The target is a DUF234 domain-containing protein from Cecembia lonarensis, possibly a single domain of it. The site combines a strand running from Asn32 to Trp38 with nearby hydrophobic residues, including Val49, Val51, Leu82 and Phe86. All structures and binding effects described here are computed, not measured.

Target sequence: MKEIITRDFSTYSGRMLEDYFIQKVKTEKKYNLIGTYWEKNNQNEIDIVAVNELKKTVLFAEVKRQKKNISLEKLKYKSLHLQKQFEGYSFTFKAFGMEDM

Starting nanobody, numbered sequentially along the chain: QVQLQESGGGLVQAGDSLRLSCTTSGSVSTIQTTGWFRQAPGEEREFGASILTSGFLLYADSVKGRFTISRDNAKNTVYLQMNSLKAEDTAVYYCAAKVNGVLMREEEIDYWGQGTQVTVSS

Here is the predicted structure of the unmutated complex.
């Protein structure tokens, strides 16, 4: 039983890791909207986009097993098109890894 | 100039899944954002989920994880997949569309569908 569960764990862990941090962001109760972003050509994906419409803030976040594999500069670049849709908002950028669990 | 037609509502049991469809006709290329609101009896209409033509998805935090929004551009149709339905999900579900803008504020919606009833019995 455990060996079968362990064998499949690596393919689930990326999705489960994203779900963990989505729930963690929700428990902060700072955001009323939570979503994801991708472009049709799959070039610019952002794992977490959280919005506070009252305070006009947006959090952009990436999730990876190893936090060091996340470039906040690249995340800022990936979000530029979406930032134009949030005129007047302020933006925060975060990297989440297993050490943040 | 744009018409929205919902379908897929009905009576289901708690724990069931249901897929709603919203088909857009008319000047469909003018629409940037399509989404879903719902209104329980005696309550105000509340935002559920939205999708932009660019693929940006937003969910109200109350439905994130159970509801999934998606799009079939060939059919001009947006879907709301509702899983693990609860009695409190009972509402009329409205498709809504916005020409410009990412955020679906009720007072800024350009087009509304007529609504489709979803009833979840225990």
């Amino acid at each position: 039983m455990k060996e079968i569960i362990t064998r499949d764990f690596s393919t689930y862990s990326g999705r489960m890791l994203e779900d963990y941090f989505i729930q963690k962001v929700k428990t902060e109760k700072k955001y009323n909207l939570i979503g994801t972003y991708w472009e049709k050509n799959n070039q610019n994906e952002i794992d977490i986009v959280a919005v506070n419409e009252l305070k006009k803030t947006v959090l952009f976040a990436e999730v990876k097993r190893q936090k060091k594999n996340i470039s906040l500069e690249k995340l800022k670049y990936k979000s530029l098109h979406l930032q134009k849709q949030f005129e007047g908002y302020s933006f925060t950028f975060k990297a989440f890894g297993m050490e943040d669990m | 100039q744009v018409q929205l037609q919902e379908s897929g509502g009905g009576l289901v049991q708690a724990g069931d899944s249901l897929r709603l469809s919203c088909t857009t006709s008319g000047s469909v290329s003018t629409i940037q954002t399509t989404g879903w609101f719902r209104q329980a009896p005696g309550e105000e209409r509340e935002f559920g989920a939205s999708i932009l033509t660019s693929g940006f998805l937003l969910y109200a935090d109350s439905v994130k994880g159970r509801f999934t929004i998606s799009r079939d551009n060939a059919k001009n149709t947006v879907y709301l997949q509702m899983n693990s339905l609860k009695a409190e999900d009972t509402a009329v579900y409205y498709c809504a569309a916005k020409v410009n803008g990412v955020l679906m504020r009720e007072e800024e919606i350009d087009y509304w569908g007529q609504g489709t009833q979803v009833t979840v019995s225990s």

In the starting model, the binder's CDR2 lies along that strand, with Leu57 and Tyr59 pairing backbone to backbone with target Thr36 and Ile34. Binder Phe56 packs against target Thr36, Tyr37, Val49, Leu82 and Phe86. Each mutant is compared with the parent sequence, meaning the best design so far.

With Phe56Pro in CDR2 and Leu103Asn in CDR3, the binder is predicted to bind more loosely. No reliable pose emerges. Proline may distort the backbone, while polar asparagine may poorly replace leucine against target Glu53 and Phe86. Their effects cannot be separated.

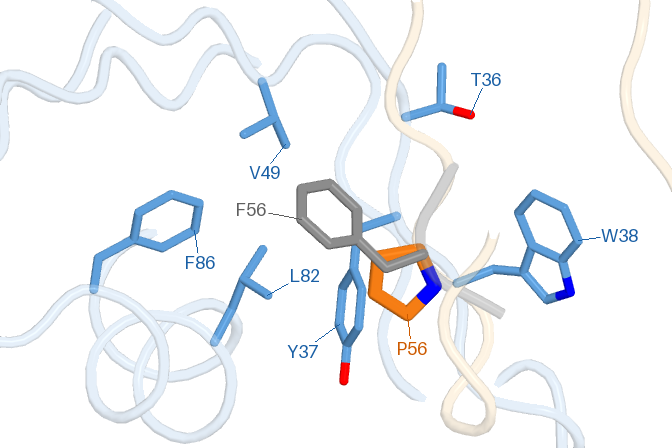
Phe56Pro, laid onto the parent's pose near target Tyr37, Leu82 and Phe86, with the old side chain gray, the new one orange and target residues blue. Dashes in these pictures mark polar contacts in a single prediction; some don't hold up in repeat predictions, and the text doesn't count them.

The Leu58Phe mutant's predicted engagement with the target fades. This CDR2 leucine rests on target Leu33, and the mutant cannot be placed with confidence. A rigid ring may fit poorly beside the paired strands.

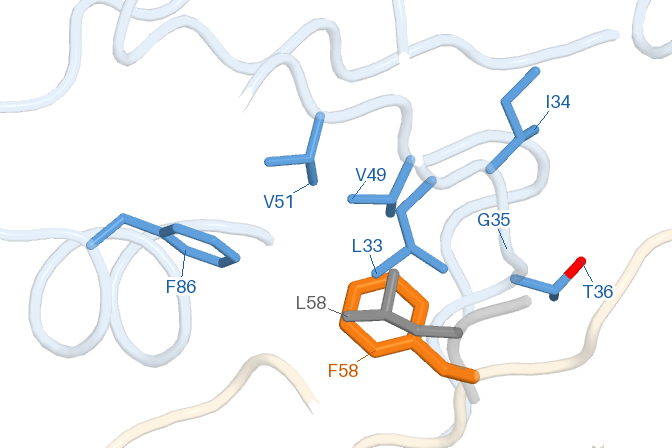
Leu58Phe beside target Leu33, Val49 and Val51.

After Gly55Trp and Leu58Phe, both in CDR2, modelled binding is reduced. Gly55 only grazes target Thr36 and Trp38, and the mutant's pose is uncertain. Leu58Phe is already unfavorable alone, so the tryptophan's role is unclear.

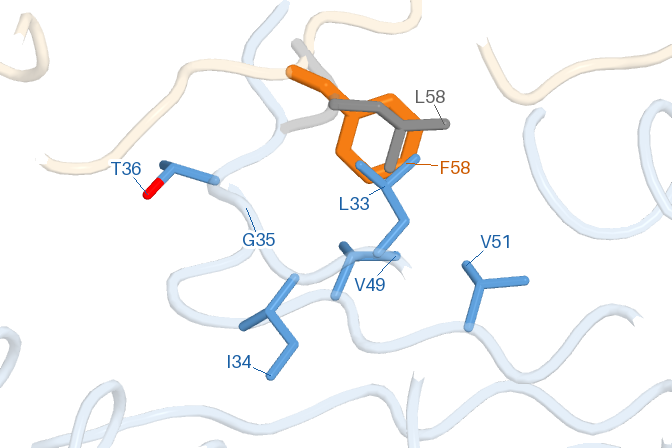
Leu58Phe near target Leu33, Ile34 and Val51.

Leu57Trp, in CDR2, is expected to destabilize the complex. Besides its backbone bond, the leucine packs against target Trp38. Tryptophan gives no dependable pose, perhaps because two bulky rings are hard to accommodate here.

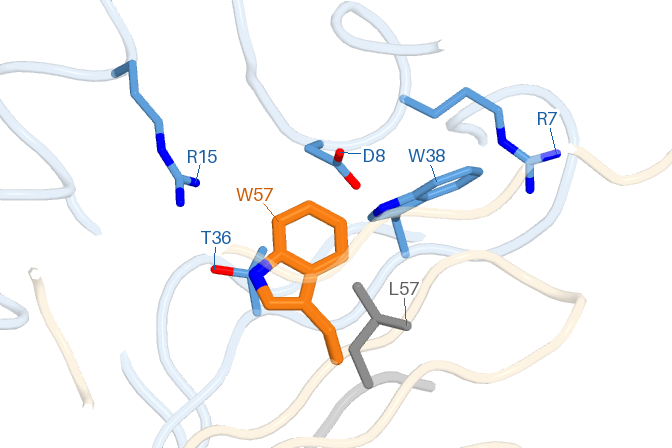
Leu57Trp near target Thr36 and Trp38.

For Phe56Trp, the computation gives weaker binding. Phenylalanine sits among target Tyr37, Val49, Leu82 and Phe86, whereas tryptophan finds no convincing placement. The hydrophobic pocket probably has limited room.

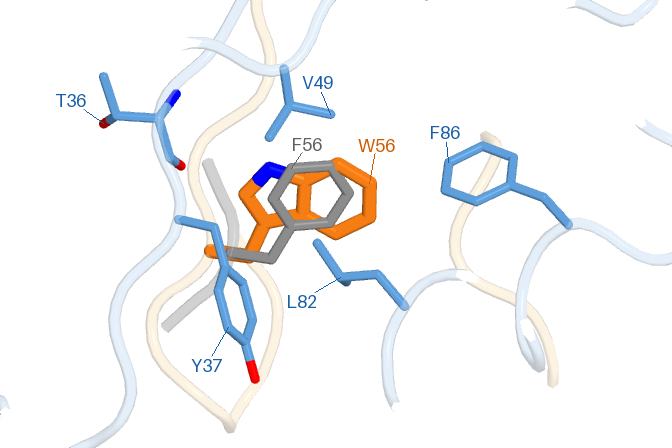
Phe56Trp among target Tyr37, Val49, Leu82 and Phe86.

With Leu58His, the binder is predicted to hold the target more loosely. The pose is unresolved, and a polar ring is plausibly a poor substitute for leucine against target Leu33.

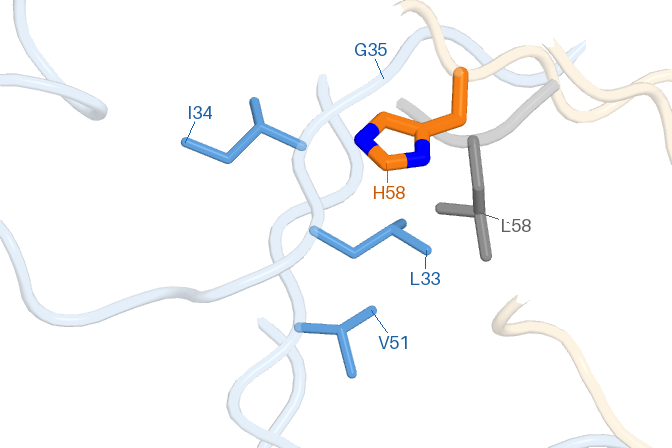
Leu58His beside target Leu33 and Val51.

The Phe56Leu, Leu57Arg mutant's predicted engagement intensifies greatly. Leu56 keeps the pocket contacts with target Tyr37, Val49, Leu82 and Phe86, giving up Thr36. Arg57 retains the backbone bond to Thr36 and the packing on Trp38, and adds a hydrogen bond to the Trp38 backbone. Binder Gly55 now pairs with that backbone too. A smaller pocket residue and a long hydrogen-bond donor may together let CDR2 follow the strand further. Both mutations enter the parent sequence.

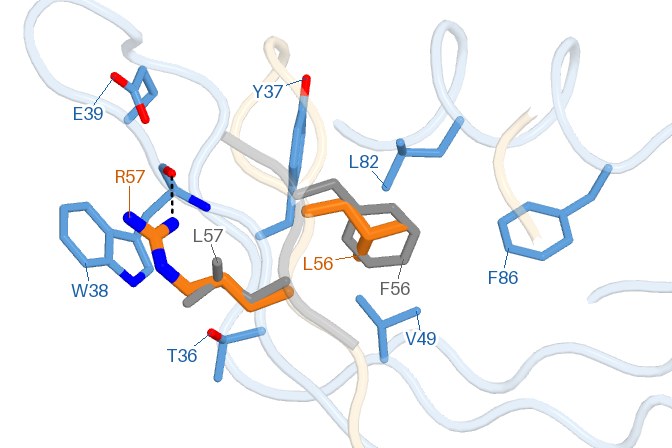
Phe56Leu and Leu57Arg with target Thr36, Tyr37, Trp38, Leu82 and Phe86.

After Thr30Ile in CDR1 and Ser54Gly in CDR2, modelled binding is sharply reduced. Neither residue at position 30 makes lasting contact. Ser54 brushes target Tyr37 through Glu39, plus His81, Leu82 and Gln85, while glycine reaches only the former stretch. Binder Gly55 and Arg57 lose their hydrogen bonds to Trp38, despite gains elsewhere at target Gln85 and Tyr89.

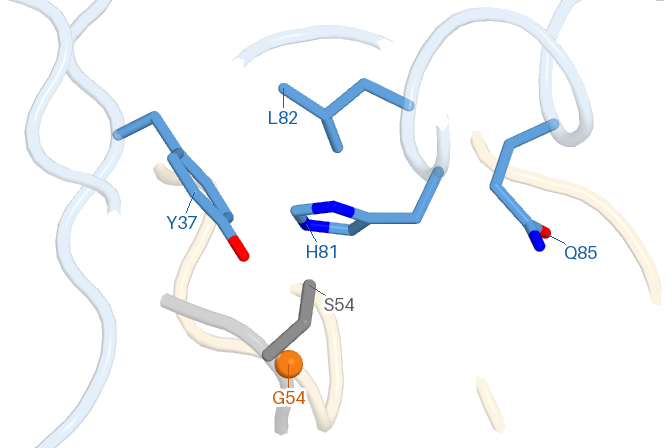
Ser54Gly near target Tyr37, His81, Leu82 and Gln85.

Ser54Gly alone is expected to destabilize the complex substantially. Glycine only skims target Tyr37 and Trp38. Binder Gln32 gains a hydrogen bond to target Gln85, but Gly55 again loses its pairing with Trp38. In this parent, serine may help hold the loop's shape.

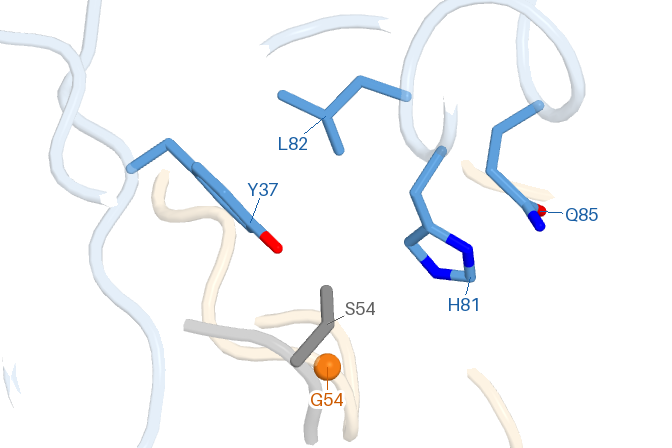
Ser54Gly with target Tyr37, His81, Leu82 and Gln85.

Computed binding for Arg57Tyr is much weaker. Arginine both packs on target Trp38 and bonds to its backbone, whereas tyrosine yields no trustworthy pose. As with tryptophan, an aromatic ring seems ill suited here.

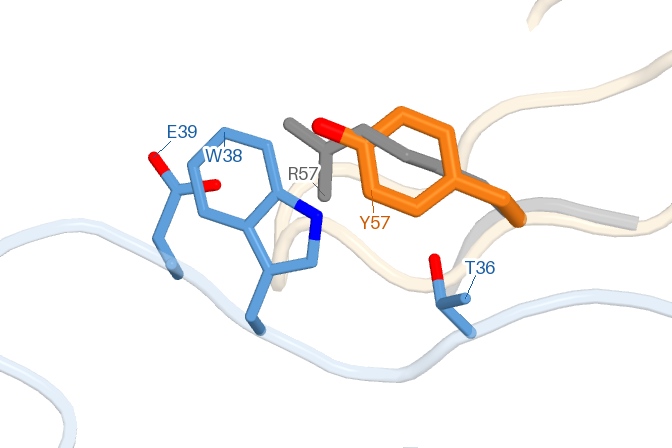
Arg57Tyr, laid onto the parent's pose, near target Thr36, Trp38 and Glu39.

With Ser54Asn and Arg57Thr, the binder is predicted to bind far more loosely. Asn54 makes only glancing contacts. Thr57 keeps the backbone bond to target Thr36 but loses both interactions with Trp38, probably for lack of reach. Binder Gly55 also lets go of Trp38, and framework Asp61 and Lys64 release target Lys26 and Ile22. Either mutation could contribute.

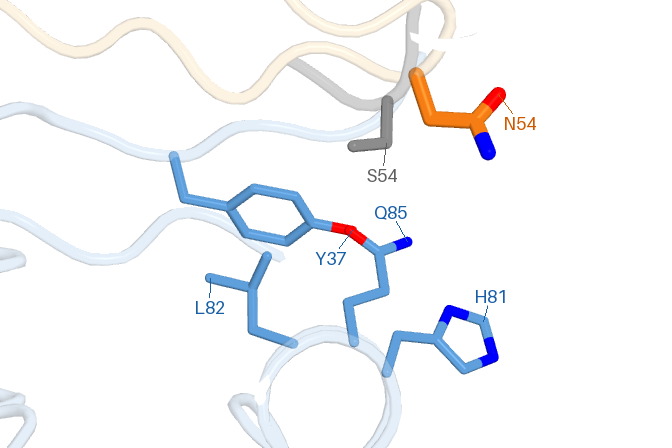
Ser54Asn near target Tyr37, His81 and Gln85.

The Leu58Met mutant's predicted engagement fades markedly. In this parent, Leu58 only lightly touches target Leu33 through Gly35, Val49 and Val51, yet methionine leaves the pose uncertain. Such faint contacts do not explain the size of the loss.

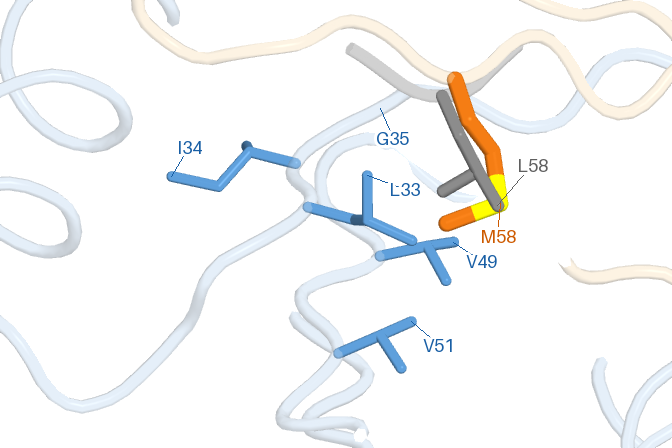
Leu58Met beside target Leu33, Val49 and Val51.

After Ser54Gly with Asn100Lys in CDR3, modelled binding is improved. Where serine merely brushed the target, the Gly54 backbone hydrogen-bonds to Glu39 and Asn42. Binder Gly55 also bonds to Glu39, Gln32 bonds to Gln85, and Leu58 packs on Val51. Since Ser54Gly alone is unfavorable, lysine appears to make the difference in this pairing. Neither Asn100 nor Lys100 steadily touches the target, so the contacts do not show how. Both mutations carry forward.

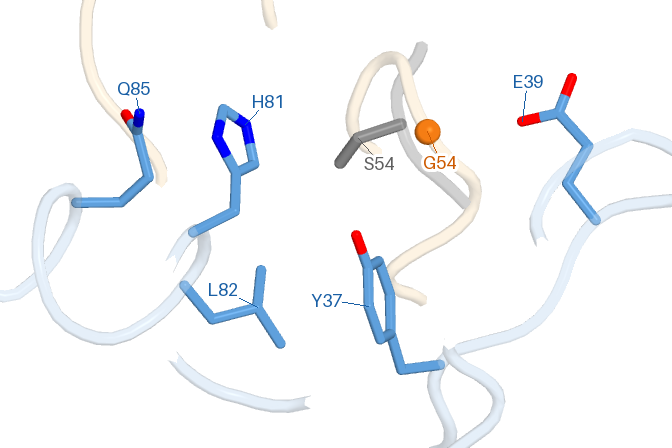
Ser54Gly near target Tyr37, Glu39 and His81.

Tyr59Asp in CDR2 with Leu103Lys in CDR3 is expected to destabilize the complex severely. No credible pose remains. Aspartate, a poor strand former, may disturb the pairing with target Ile34. Lysine could complement target Glu53 but may suit Phe86 less than leucine does.

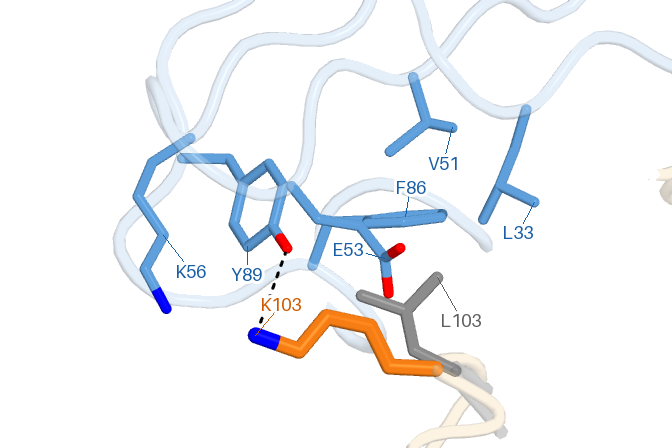
Leu103Lys near target Glu53, Phe86 and Tyr89.

For Gly55Ser, the computation gives much weaker binding. Serine keeps the backbone pairing with target Trp38 and adds packing on Tyr37, but loses the bond to Glu39. The Gly54 bond to Asn42, the Arg57 bond to Trp38 and the Leu58 packing on Val51 also disappear. The loop may need a backbone shape that glycine adopts more easily.

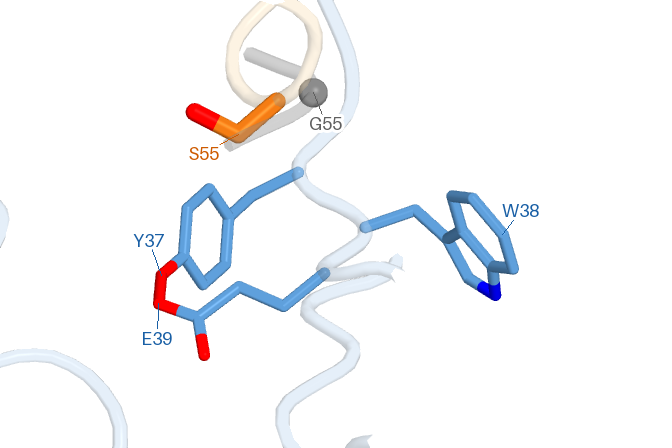
Gly55Ser beside target Tyr37, Trp38 and Glu39.

With Leu52Phe and Leu56Ala in CDR2, the binder is predicted to bind much more loosely. Leu52 scarcely touches target Leu82, and phenylalanine packs on Gln85 instead. Ala56 keeps only Leu82 from the pocket, and hydrogen bonds to target Glu39, Asn42 and Gln85 are lost elsewhere. An underfilled pocket is a plausible cause, though neither mutation is tested alone.

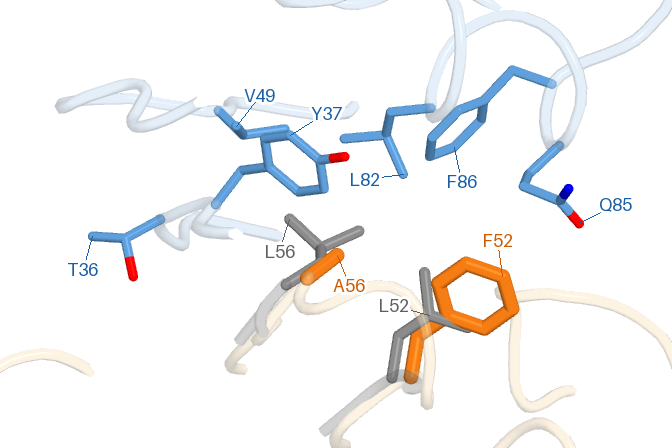
Leu56Ala and Leu52Phe near target Tyr37, Leu82, Gln85 and Phe86.

The Leu52Ile, Leu58Val mutant's predicted engagement falls steeply. Ile52 makes no lasting contact, and Val58 rests on target Leu33 rather than Val51. The pose shifts, adding some packing but losing hydrogen bonds to Asn42 and Gln85 and the contact of framework Phe47 with Leu33. Branching close to the backbone may alter how CDR2 sits.

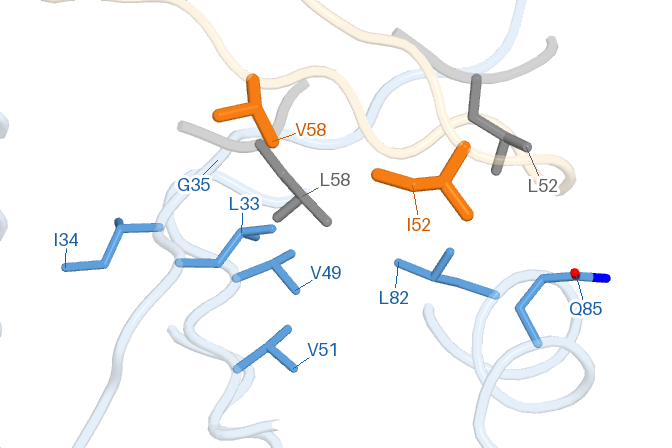
Leu58Val and Leu52Ile near target Leu33, Val51, Leu82 and Gln85.

After Leu52Glu, modelled binding is improved. A faint contact with target Leu82 becomes a faint one with His81, while Gly55 loses its bond to Glu39 and Leu58 its packing on Val51. Glutamate might interact favorably with the histidine, but the contacts do not account for the gain. The mutation is kept.

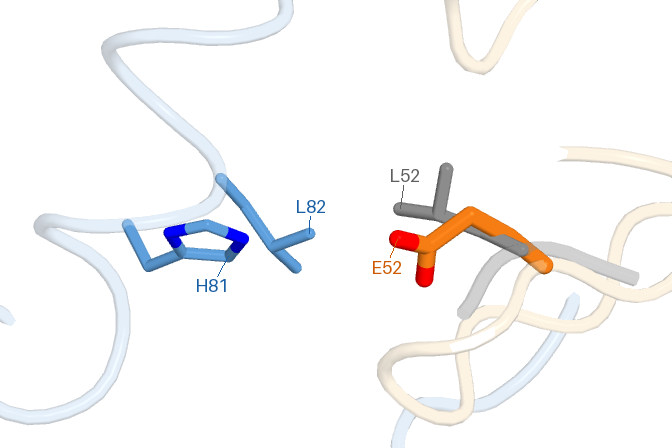
Leu52Glu near target His81 and Leu82.

The best design overall carries Leu52Glu, Ser54Gly, Phe56Leu, Leu57Arg and Asn100Lys. It has a confidently modelled interface and is predicted to bind far better than the starting nanobody.

Final sequence: QVQLQESGGGLVQAGDSLRLSCTTSGSVSTIQTTGWFRQAPGEEREFGASIETGGLRLYADSVKGRFTISRDNAKNTVYLQMNSLKAEDTAVYYCAAKVKGVLMREEEIDYWGQGTQVTVSS

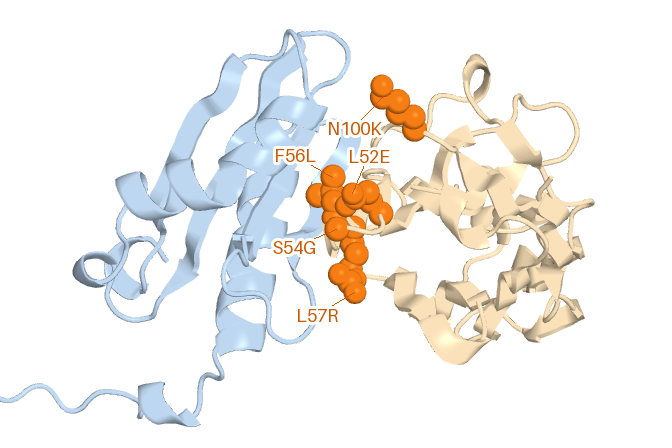
The final complex, with the target pale blue, the binder pale orange and side chains that differ from the start shown as orange spheres.

The predictions favor a binder that pairs its backbone with the target strand, through Gly55 to Trp38, Arg57 to Thr36, Tyr59 to Ile34 and Asp61 to Asn32. Position 56 wants a medium hydrophobic side chain in the pocket of Tyr37, Val49, Leu82 and Phe86, and position 57 a long, flexible donor that lies along Trp38 and bonds to its backbone. Leucine and arginine meet these needs as a pair. Glycine is preferred at 55 and leucine at 58, which joins Phe47 against target Leu33.

Around this core, binder Val102 and Leu103 cover target Phe86, Gln32 bonds to Gln85, and Asp61 and Lys64 hold Lys26. Glutamate is favored at 52, and glycine at 54 only alongside Lys100. The models argue against tryptophan at 56, aromatic rings at 57 and every replacement tried at 55 or 58. Proline or alanine at 56, aspartate at 59 and polar residues at 103 also look unfavorable, though each appears only alongside another mutation.